The starting design was a 64-residue minibinder that laid two helices against a putative bacterial tRNA (cytidine(34)-2'-O)-methyltransferase. All structures and binding effects described here came from computation, not experiment.

Target sequence: MINIVLFEPEIPPNTGNIIRTCYSLGAKLHIIKPISFDLHPKYLRRYGAGRMLSDIRHEIHNSYDDFYKKYADRNIFYITRYGLKTYEKVDYNAEFKKNNDIWLMFGTESTGIPKKILASHIEKCLRIPMVSKMRSINLANSVCVIGYEVMRQLNWKDLSIYEVEKGKDFLLKNDFDKQTEC

Starting binder sequence: SEEEIERRFIRAGQPIVEAYEEKKERAEEAGDDDEEADEAIDEAYLRAHQPVKRAYKRALRRLQ

A model of the two together, with the target as the first chain:
């Protein structure tokens, strides 16, 4: 199970977009409080393109300490600008084989993951490469980038790699040009 | 209670969320898809929301 962990998220549309990404990945979403916006579907649906928290496996944690109490024995990777290793250099397939899970923590939009936490886990800090004048990319984009690299290394486990409803040969078997149809 | 403190600070932040949504809608209606403008709206939201978040954390510490 891929576990996406949001540390005190701040911007409602980012959380809404991440719910949709977790749905698409088959990932479990963890949200660490405090948060200062409402997680109620009424408000998140407005931001999240119709996907709701109830559509995915999720867990809400009252604090980082509560999260860490439950999951301290897991191999958690921390996505941060301070990472000494870029995210793609981890062998996620090998990590997945250890416990049948992957744990990825993403920080608060304004300040990231607290430096005290990062300093305690330096070897688990992973960087998204970017041009030198950029400090970070959007939280929802970060989750998408990392989540799909993990799934690429897991050979798209449990994901459809072809069009299912119309079929993989849909564009080959159908003539969408009226001249060629005749 | 923790639940009451949370509800109070979500309510306190609601006008800031609504102002943010209005700015995003206005930018979208004007056809302004500039990423720099979107980032400025996000930064203004975060700046306005920081005092609410700090007050919330302070209230939680006092409960303990």

On the binder's first helix, Glu6 formed a salt bridge with target Lys33, Ile10 lay against target Ser36, Phe37 and Asp38, and Gln14 and Tyr20 met target Tyr43 and Pro13, respectively. On the second, Asp42, Tyr45 and Leu46 gathered around target Ile11, and His49 hydrogen-bonded to target Ser36. Further along, binder Lys53 paired with target Glu8 and Glu10, while binder Tyr56 and Lys57 rested on target Pro34. Each set of mutations was made in the best binder so far, called the working design, and compared with it.

Mutating tyrosine 56 to histidine was predicted to improve binding. The tyrosine had leaned on target Pro34 and Ile35. Histidine stayed against the proline and added hydrogen bonds to target Ser36 and the Ile35 backbone, although binder His49 lost a bond to that serine. A smaller ring with polar nitrogens may suit this loop's exposed polar groups. The mutant became the working design.

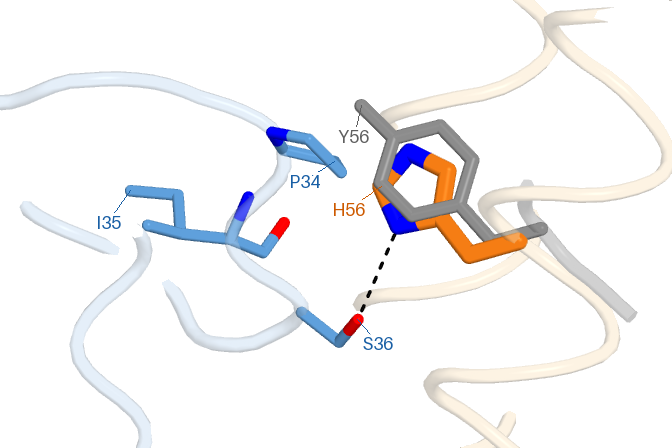
Tyrosine 56 to histidine, with the old side chain in gray, the new one in orange, and target Pro34, Ile35 and Ser36 in blue. These views use one predicted model apiece and draw its polar contacts as dashes; the description keeps to bonds found in a majority of the models.

Changing isoleucine 10 to tyrosine, valine 17 to glycine and tyrosine 45 to glutamine was predicted to weaken binding severely. The complex could not be modelled reliably, so the new contacts were unknown. The original residues had covered target Phe37 and Asp38, Pro12, and Glu10 and Ile11, respectively. Lost nonpolar surface and a helix-destabilizing glycine were plausible causes.

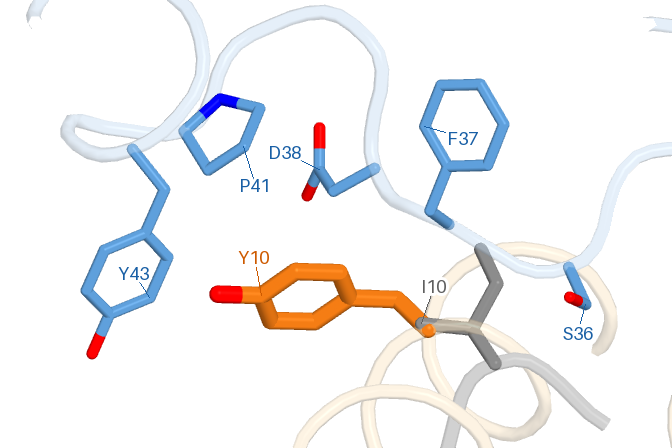
Isoleucine 10 to tyrosine, near target Ser36, Phe37, Asp38, Pro41 and Tyr43.

For glutamine 14 to lysine, glutamate 21 to proline and leucine 60 to phenylalanine, the predicted effect was strongly negative. No dependable binding arrangement emerged. Binder Glu21 had hydrogen-bonded to target Tyr47, which proline cannot do, and proline also tends to break helices. The other mutations, beside target Tyr43 and Pro34, may have contributed too.

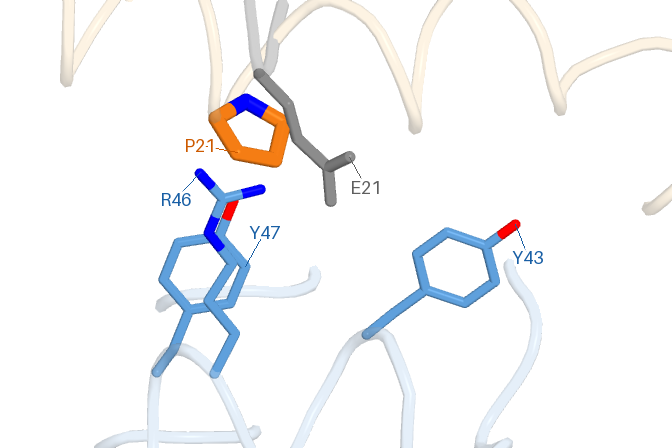
Glutamate 21 to proline, with target Tyr43, Arg46 and Tyr47.

Tyrosine 20 to phenylalanine, lysine 23 to arginine and glutamate 25 to arginine were together predicted to strengthen binding. Phenylalanine covered target Ile11 and Pro13 just as tyrosine had, and neither arginine made a lasting contact. Binder Val17 left target Pro12, and binder His56 lost its bond to the target backbone, so the contacts did not explain the gain. All three mutations were carried forward.

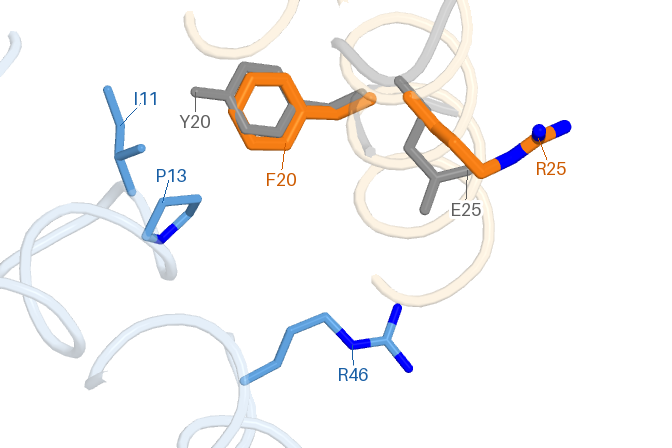
Tyrosine 20 to phenylalanine and glutamate 25 to arginine, with target Ile11, Pro13 and Arg46.

A design combining glutamate 2 to phenylalanine, glutamate 6 to valine, leucine 46 to alanine and histidine 56 to arginine was predicted to impair binding greatly. Its position on the target was uncertain. Valine could not preserve the salt bridge to target Lys33, alanine offered little of leucine's reach toward target Glu10, Ile11 and Ser110, and arginine displaced the ring beside target Pro34. Any of these could have mattered.

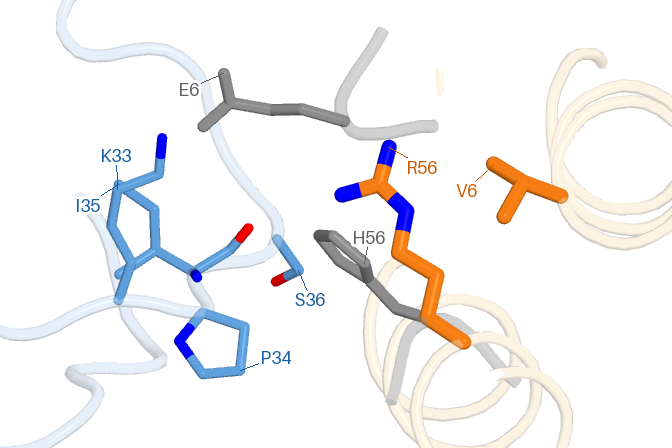
Histidine 56 to arginine and glutamate 6 to valine, beside target Lys33, Pro34, Ile35 and Ser36.

With phenylalanine 9 to tryptophan, isoleucine 10 to lysine and glutamate 21 to aspartate, binding was predicted to weaken sharply. Tryptophan only grazed target Ser36, like its predecessor. Lysine kept contact with target Phe37 but lost Asp38, despite their opposite charges. Aspartate paired with target Arg46 and hydrogen-bonded to Tyr47, so the cost more likely arose from the bulkier ring or from placing a charge against an aromatic residue.

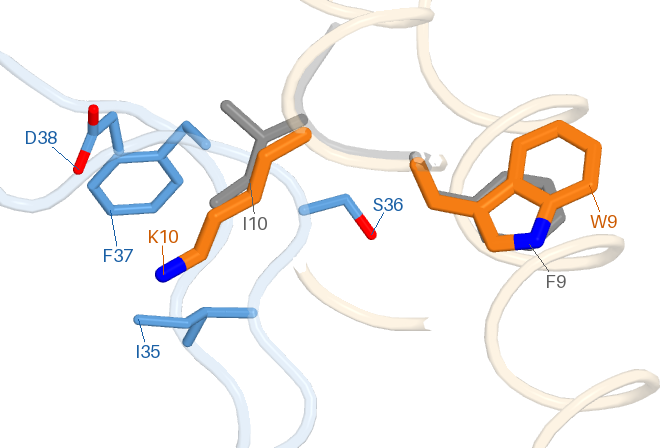
Isoleucine 10 to lysine and phenylalanine 9 to tryptophan, along target Ile35, Ser36, Phe37 and Asp38.

The predicted effect of glycine 13 to alanine, valine 17 to isoleucine and lysine 57 to tyrosine was strongly positive. Alanine brushed target Ser36 and probably steadied the first helix. Isoleucine reached target Phe37, where valine had only skimmed Pro12, although binder Ile10 withdrew from target Phe37 and Asp38. Tyrosine exchanged lysine's salt bridge to target Glu8 for a hydrogen bond and set its ring against Pro34. Improved nonpolar fit may explain the gain, but no mutation could be credited alone. This became the working design.

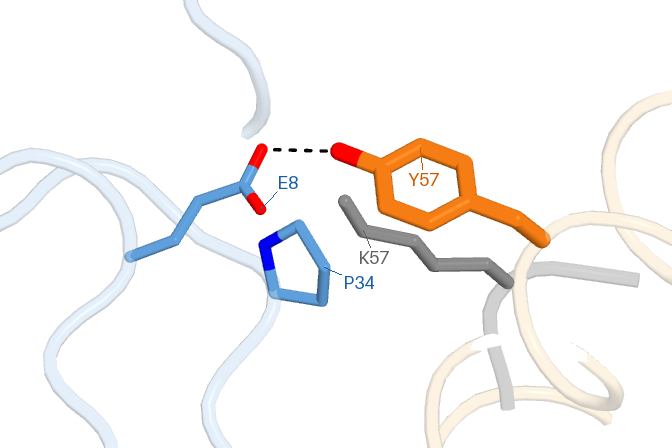
Lysine 57 to tyrosine, with target Glu8 and Pro34.

Alanine 13 to serine, glutamate 21 to arginine and glutamine 50 to glutamate were predicted to impair binding markedly. In the working design, Glu21 formed a salt bridge with target Arg46 and a hydrogen bond with Tyr47. Arginine lost both and brought a positive charge close to Arg46, making repulsion a likely cause. Serine settled against target Ser36, while binder position 50 stayed out of contact.

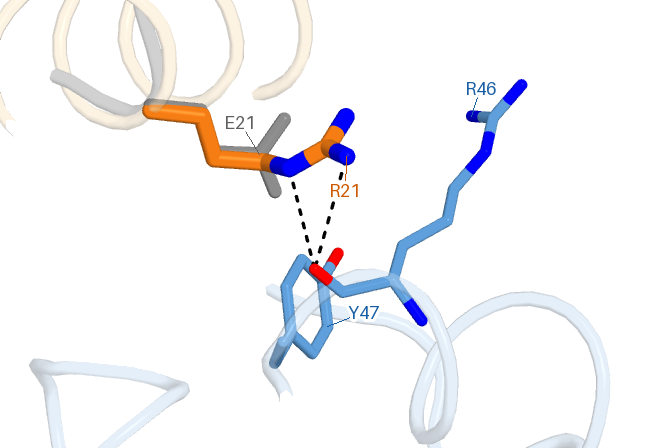
Glutamate 21 to arginine, facing target Arg46 and Tyr47.

Binding was predicted to weaken with glutamate 6 to glutamine, phenylalanine 20 to tyrosine and histidine 56 to phenylalanine. Glutamine traded the salt bridge with target Lys33 for a hydrogen bond to the target's Ile35 backbone. Both new rings kept their predecessors' contacts, with target Ile11 and Pro13 and with Pro34, respectively. The missing charge pair was the clearest difference, though it was not tested separately.

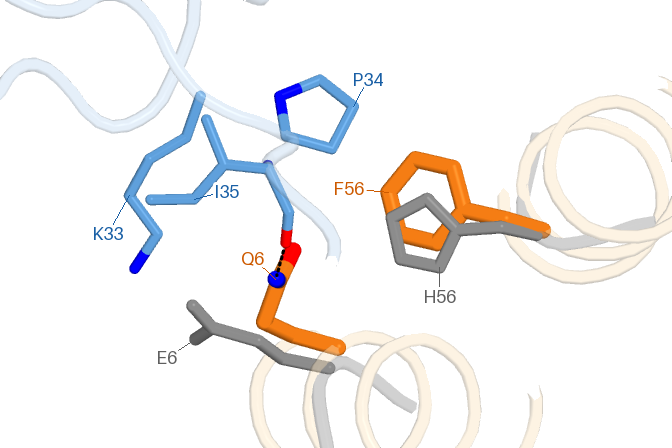
Glutamate 6 to glutamine and histidine 56 to phenylalanine, near target Lys33, Pro34 and Ile35.

On its own, glutamate 21 to aspartate was predicted to leave binding about the same. The shorter acid retained the salt bridge to target Arg46 and still lay against and hydrogen-bonded to Tyr47, suggesting that charge mattered more than length. The working design kept glutamate.

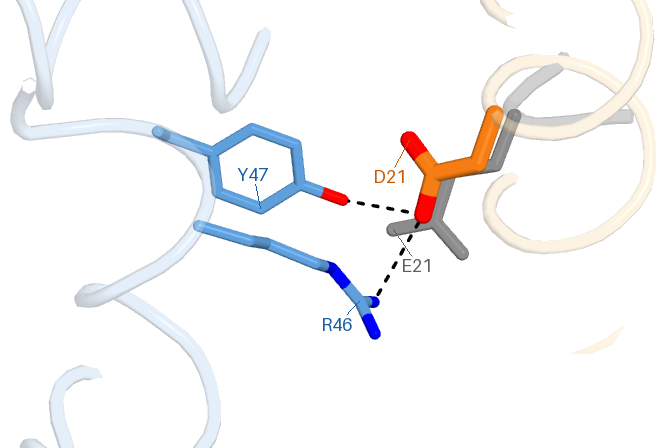
Glutamate 21 to aspartate, with target Arg46 and Tyr47.

Mutating phenylalanine 20 to tryptophan, tyrosine 45 to phenylalanine and leucine 46 to valine had a large negative predicted effect. Tryptophan still covered target Ile11 and Pro13. Without a hydroxyl, however, binder residue 45 lost its hydrogen bond to the target's Glu10 backbone. Valine reached only target Ser110, whereas leucine had also met Glu10, Ile11 and Glu109. Binder Asp42 left target Ile11 as well, suggesting that the second helix had loosened.

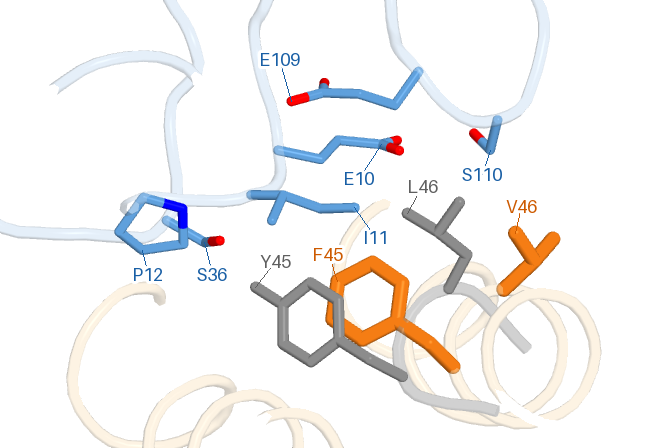
Tyrosine 45 to phenylalanine and leucine 46 to valine, among target Glu10, Ile11, Pro12, Ser36, Glu109 and Ser110.

Isoleucine 5 to alanine was predicted to make little difference to binding. Neither side chain engaged the target consistently, which probably explained the tolerance. The working design was unchanged.

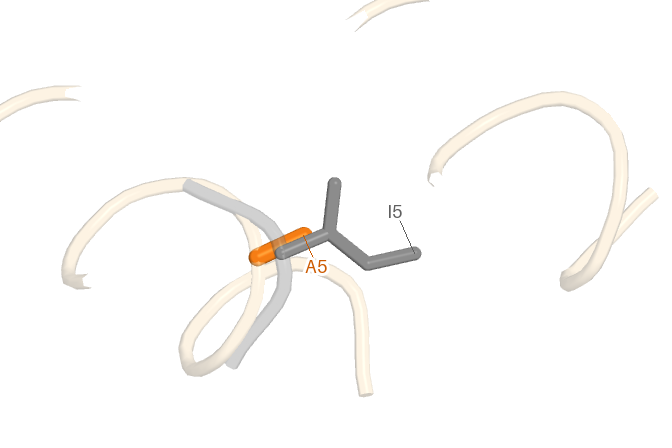
Isoleucine 5 to alanine, with no target residue near enough to be drawn.

Combining isoleucine 5 to alanine, glutamine 14 to arginine, phenylalanine 20 to serine and glutamate 21 to aspartate was predicted to improve binding. Arginine lightly touched target Asp38 and Tyr43, where glutamine had grazed Arg46. Serine gave up the ring's contacts with target Ile11 and Pro13, aspartate preserved the bonds to Arg46 and Tyr47, and binder Ala13 drew closer to target Ser36. Since the mutations at 5 and 21 had each been neutral, the gain probably involved position 14, position 20 or the combination, though the contacts gave no clear reason. All four entered the working design.

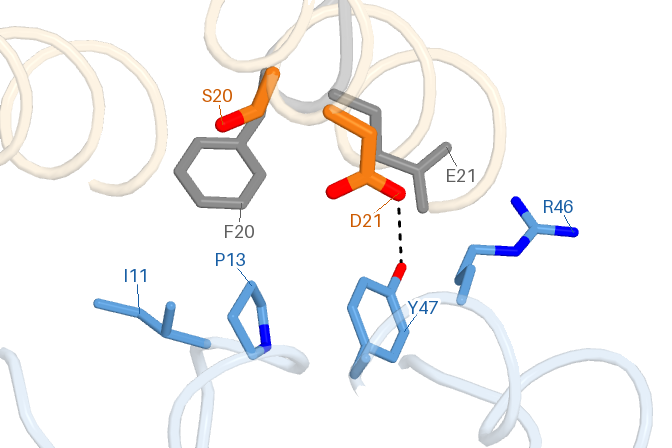
Glutamate 21 to aspartate and phenylalanine 20 to serine, with target Ile11, Pro13, Arg46 and Tyr47.

Isoleucine 17 to phenylalanine, aspartate 21 to glutamate, histidine 56 to isoleucine and tyrosine 57 to lysine were predicted to weaken binding greatly. The model gave no trustworthy placement. Either acid had served at binder position 21, so likelier causes were removing both rings beside target Pro34 or enlarging the residue that met target Pro12 and Phe37.

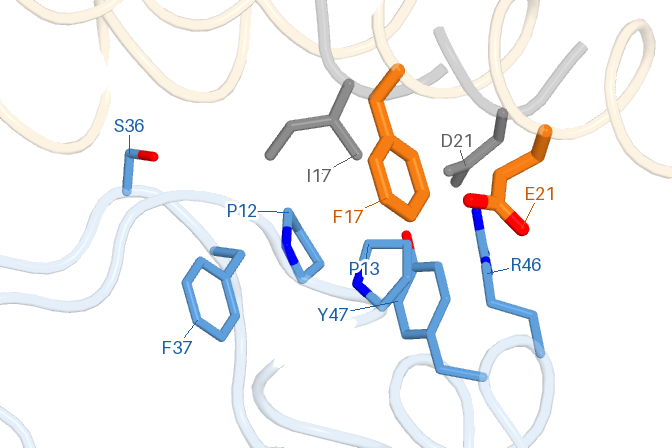
Isoleucine 17 to phenylalanine and aspartate 21 to glutamate, laid onto the earlier design's pose near target Pro12, Pro13, Ser36, Phe37, Arg46 and Tyr47.

For leucine 46 to phenylalanine, histidine 49 to asparagine and tyrosine 57 to phenylalanine, the predicted effect was heavily negative. Binder Phe46 kept leucine's partners. Asparagine still hydrogen-bonded to target Ser36 but lacked histidine's close fit against it and Glu10. Binder Phe57 lost steady contact with target Glu8 and Pro34, and binder Lys53 lost its salt bridge to Glu8. The tyrosine hydroxyl may have helped to anchor this end of the helix.

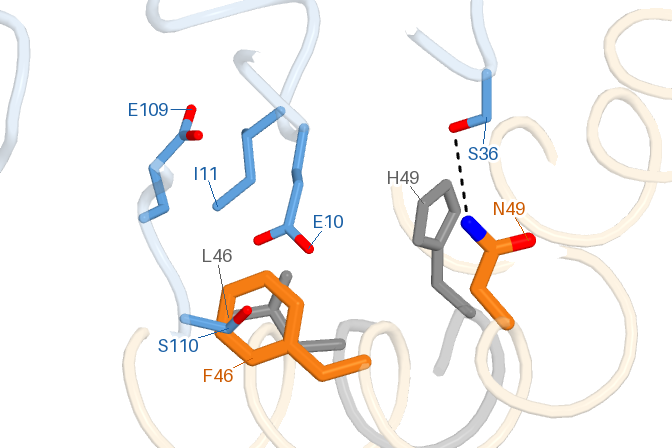
Leucine 46 to phenylalanine and histidine 49 to asparagine, with target Glu10, Ile11, Ser36, Glu109 and Ser110.

Glutamate 6 to histidine, isoleucine 17 to phenylalanine, lysine 24 to arginine and tyrosine 57 to arginine were together predicted to impair binding. Histidine forfeited the salt bridge to target Lys33. Phenylalanine stayed on target Pro12 but left Phe37 for Pro13 and Tyr47, while binder residue 24 lost a slight contact with Pro13. Binder Arg57 paired with target Glu8 but no longer covered Pro34. The new contacts apparently did not make up for those lost.

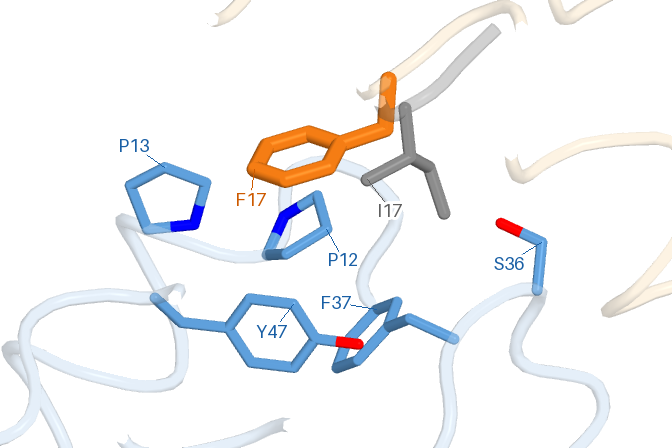
Isoleucine 17 to phenylalanine, among target Pro12, Pro13, Ser36, Phe37 and Tyr47.

The predicted effect of glutamate 2 to arginine, glutamate 18 to aspartate and alanine 37 to threonine was essentially neutral. Arginine brushed target Asn62, aspartate lost a faint contact with target Arg46, and threonine stayed clear of the target. These positions seemed peripheral, and the mutations were not kept.

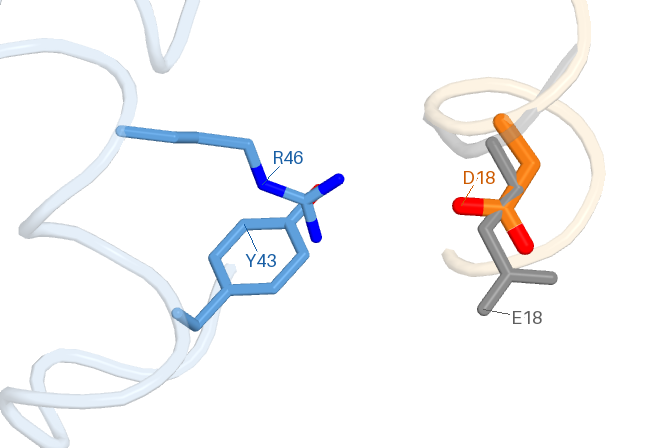
Glutamate 18 to aspartate, near target Tyr43 and Arg46.

Glutamate 2 to arginine, alanine 37 to threonine and aspartate 38 to methionine were predicted to leave binding largely unchanged. Arginine now rested against target Asn62, with no evident benefit, and neither mutation in the second helix reached the target. The working design stood.

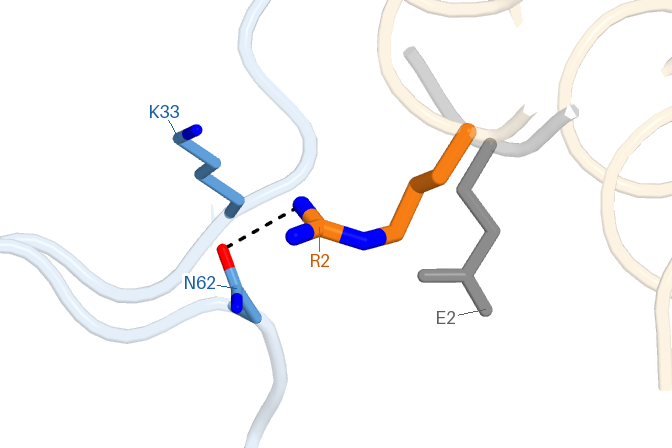
Glutamate 2 to arginine, with target Lys33 and Asn62.

The best design overall was thus the one that introduced Ala5, Arg14, Ser20 and Asp21, having inherited Ala13, Ile17, Arg23, Arg25, His56 and Tyr57. Its interface was modelled with confidence, and it was predicted to bind far more strongly than the starting design.

Final binder sequence: SEEEAERRFIRAARPIIEASDERKRRAEEAGDDDEEADEAIDEAYLRAHQPVKRAHYRALRRLQ

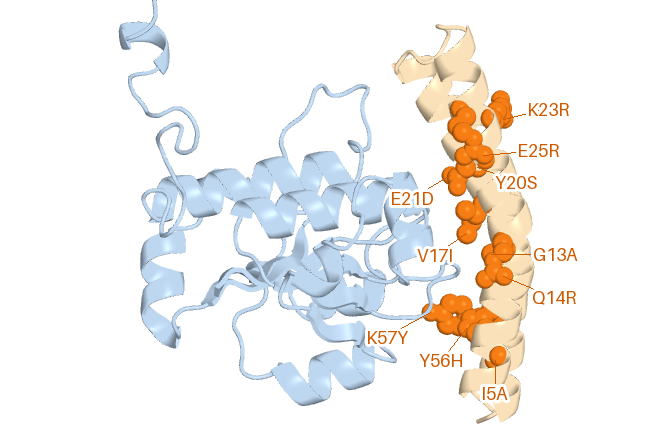
The whole final complex, with the target in pale blue, the binder in pale orange and the side chains that differ from the start as orange spheres.

The predictions favored a binder that matched the target's charges and fitted closely against its loops, although most positions were judged only within groups of mutations. On the first helix, they favored glutamate at 6 for target Lys33 and either acid at 21 for target Arg46 and Tyr47. Between these lay nonpolar residues: Phe9, Ile10 and Ala13 along the target's Pro34 to Ser36 stretch, and Ile17 against target Pro12 and Phe37. Binder position 20 did not need a ring.

On the second helix, the favored set was Asp42, Tyr45 and Leu46 around target Ile11, His49 at target Ser36, Lys53 between target Glu8 and Glu10, and His56 and Tyr57 over target Pro34. Both tyrosines used their hydroxyls for hydrogen bonds, and histidine was preferred to tyrosine at 56. The predictions argued against designs that removed those hydroxyls, neutralized position 6, put arginine or proline at 21, shortened Leu46, or replaced either isoleucine at 10 and 17 with an aromatic residue. Changes at peripheral binder positions such as 5, 18, 37 and 38 offered little on their own.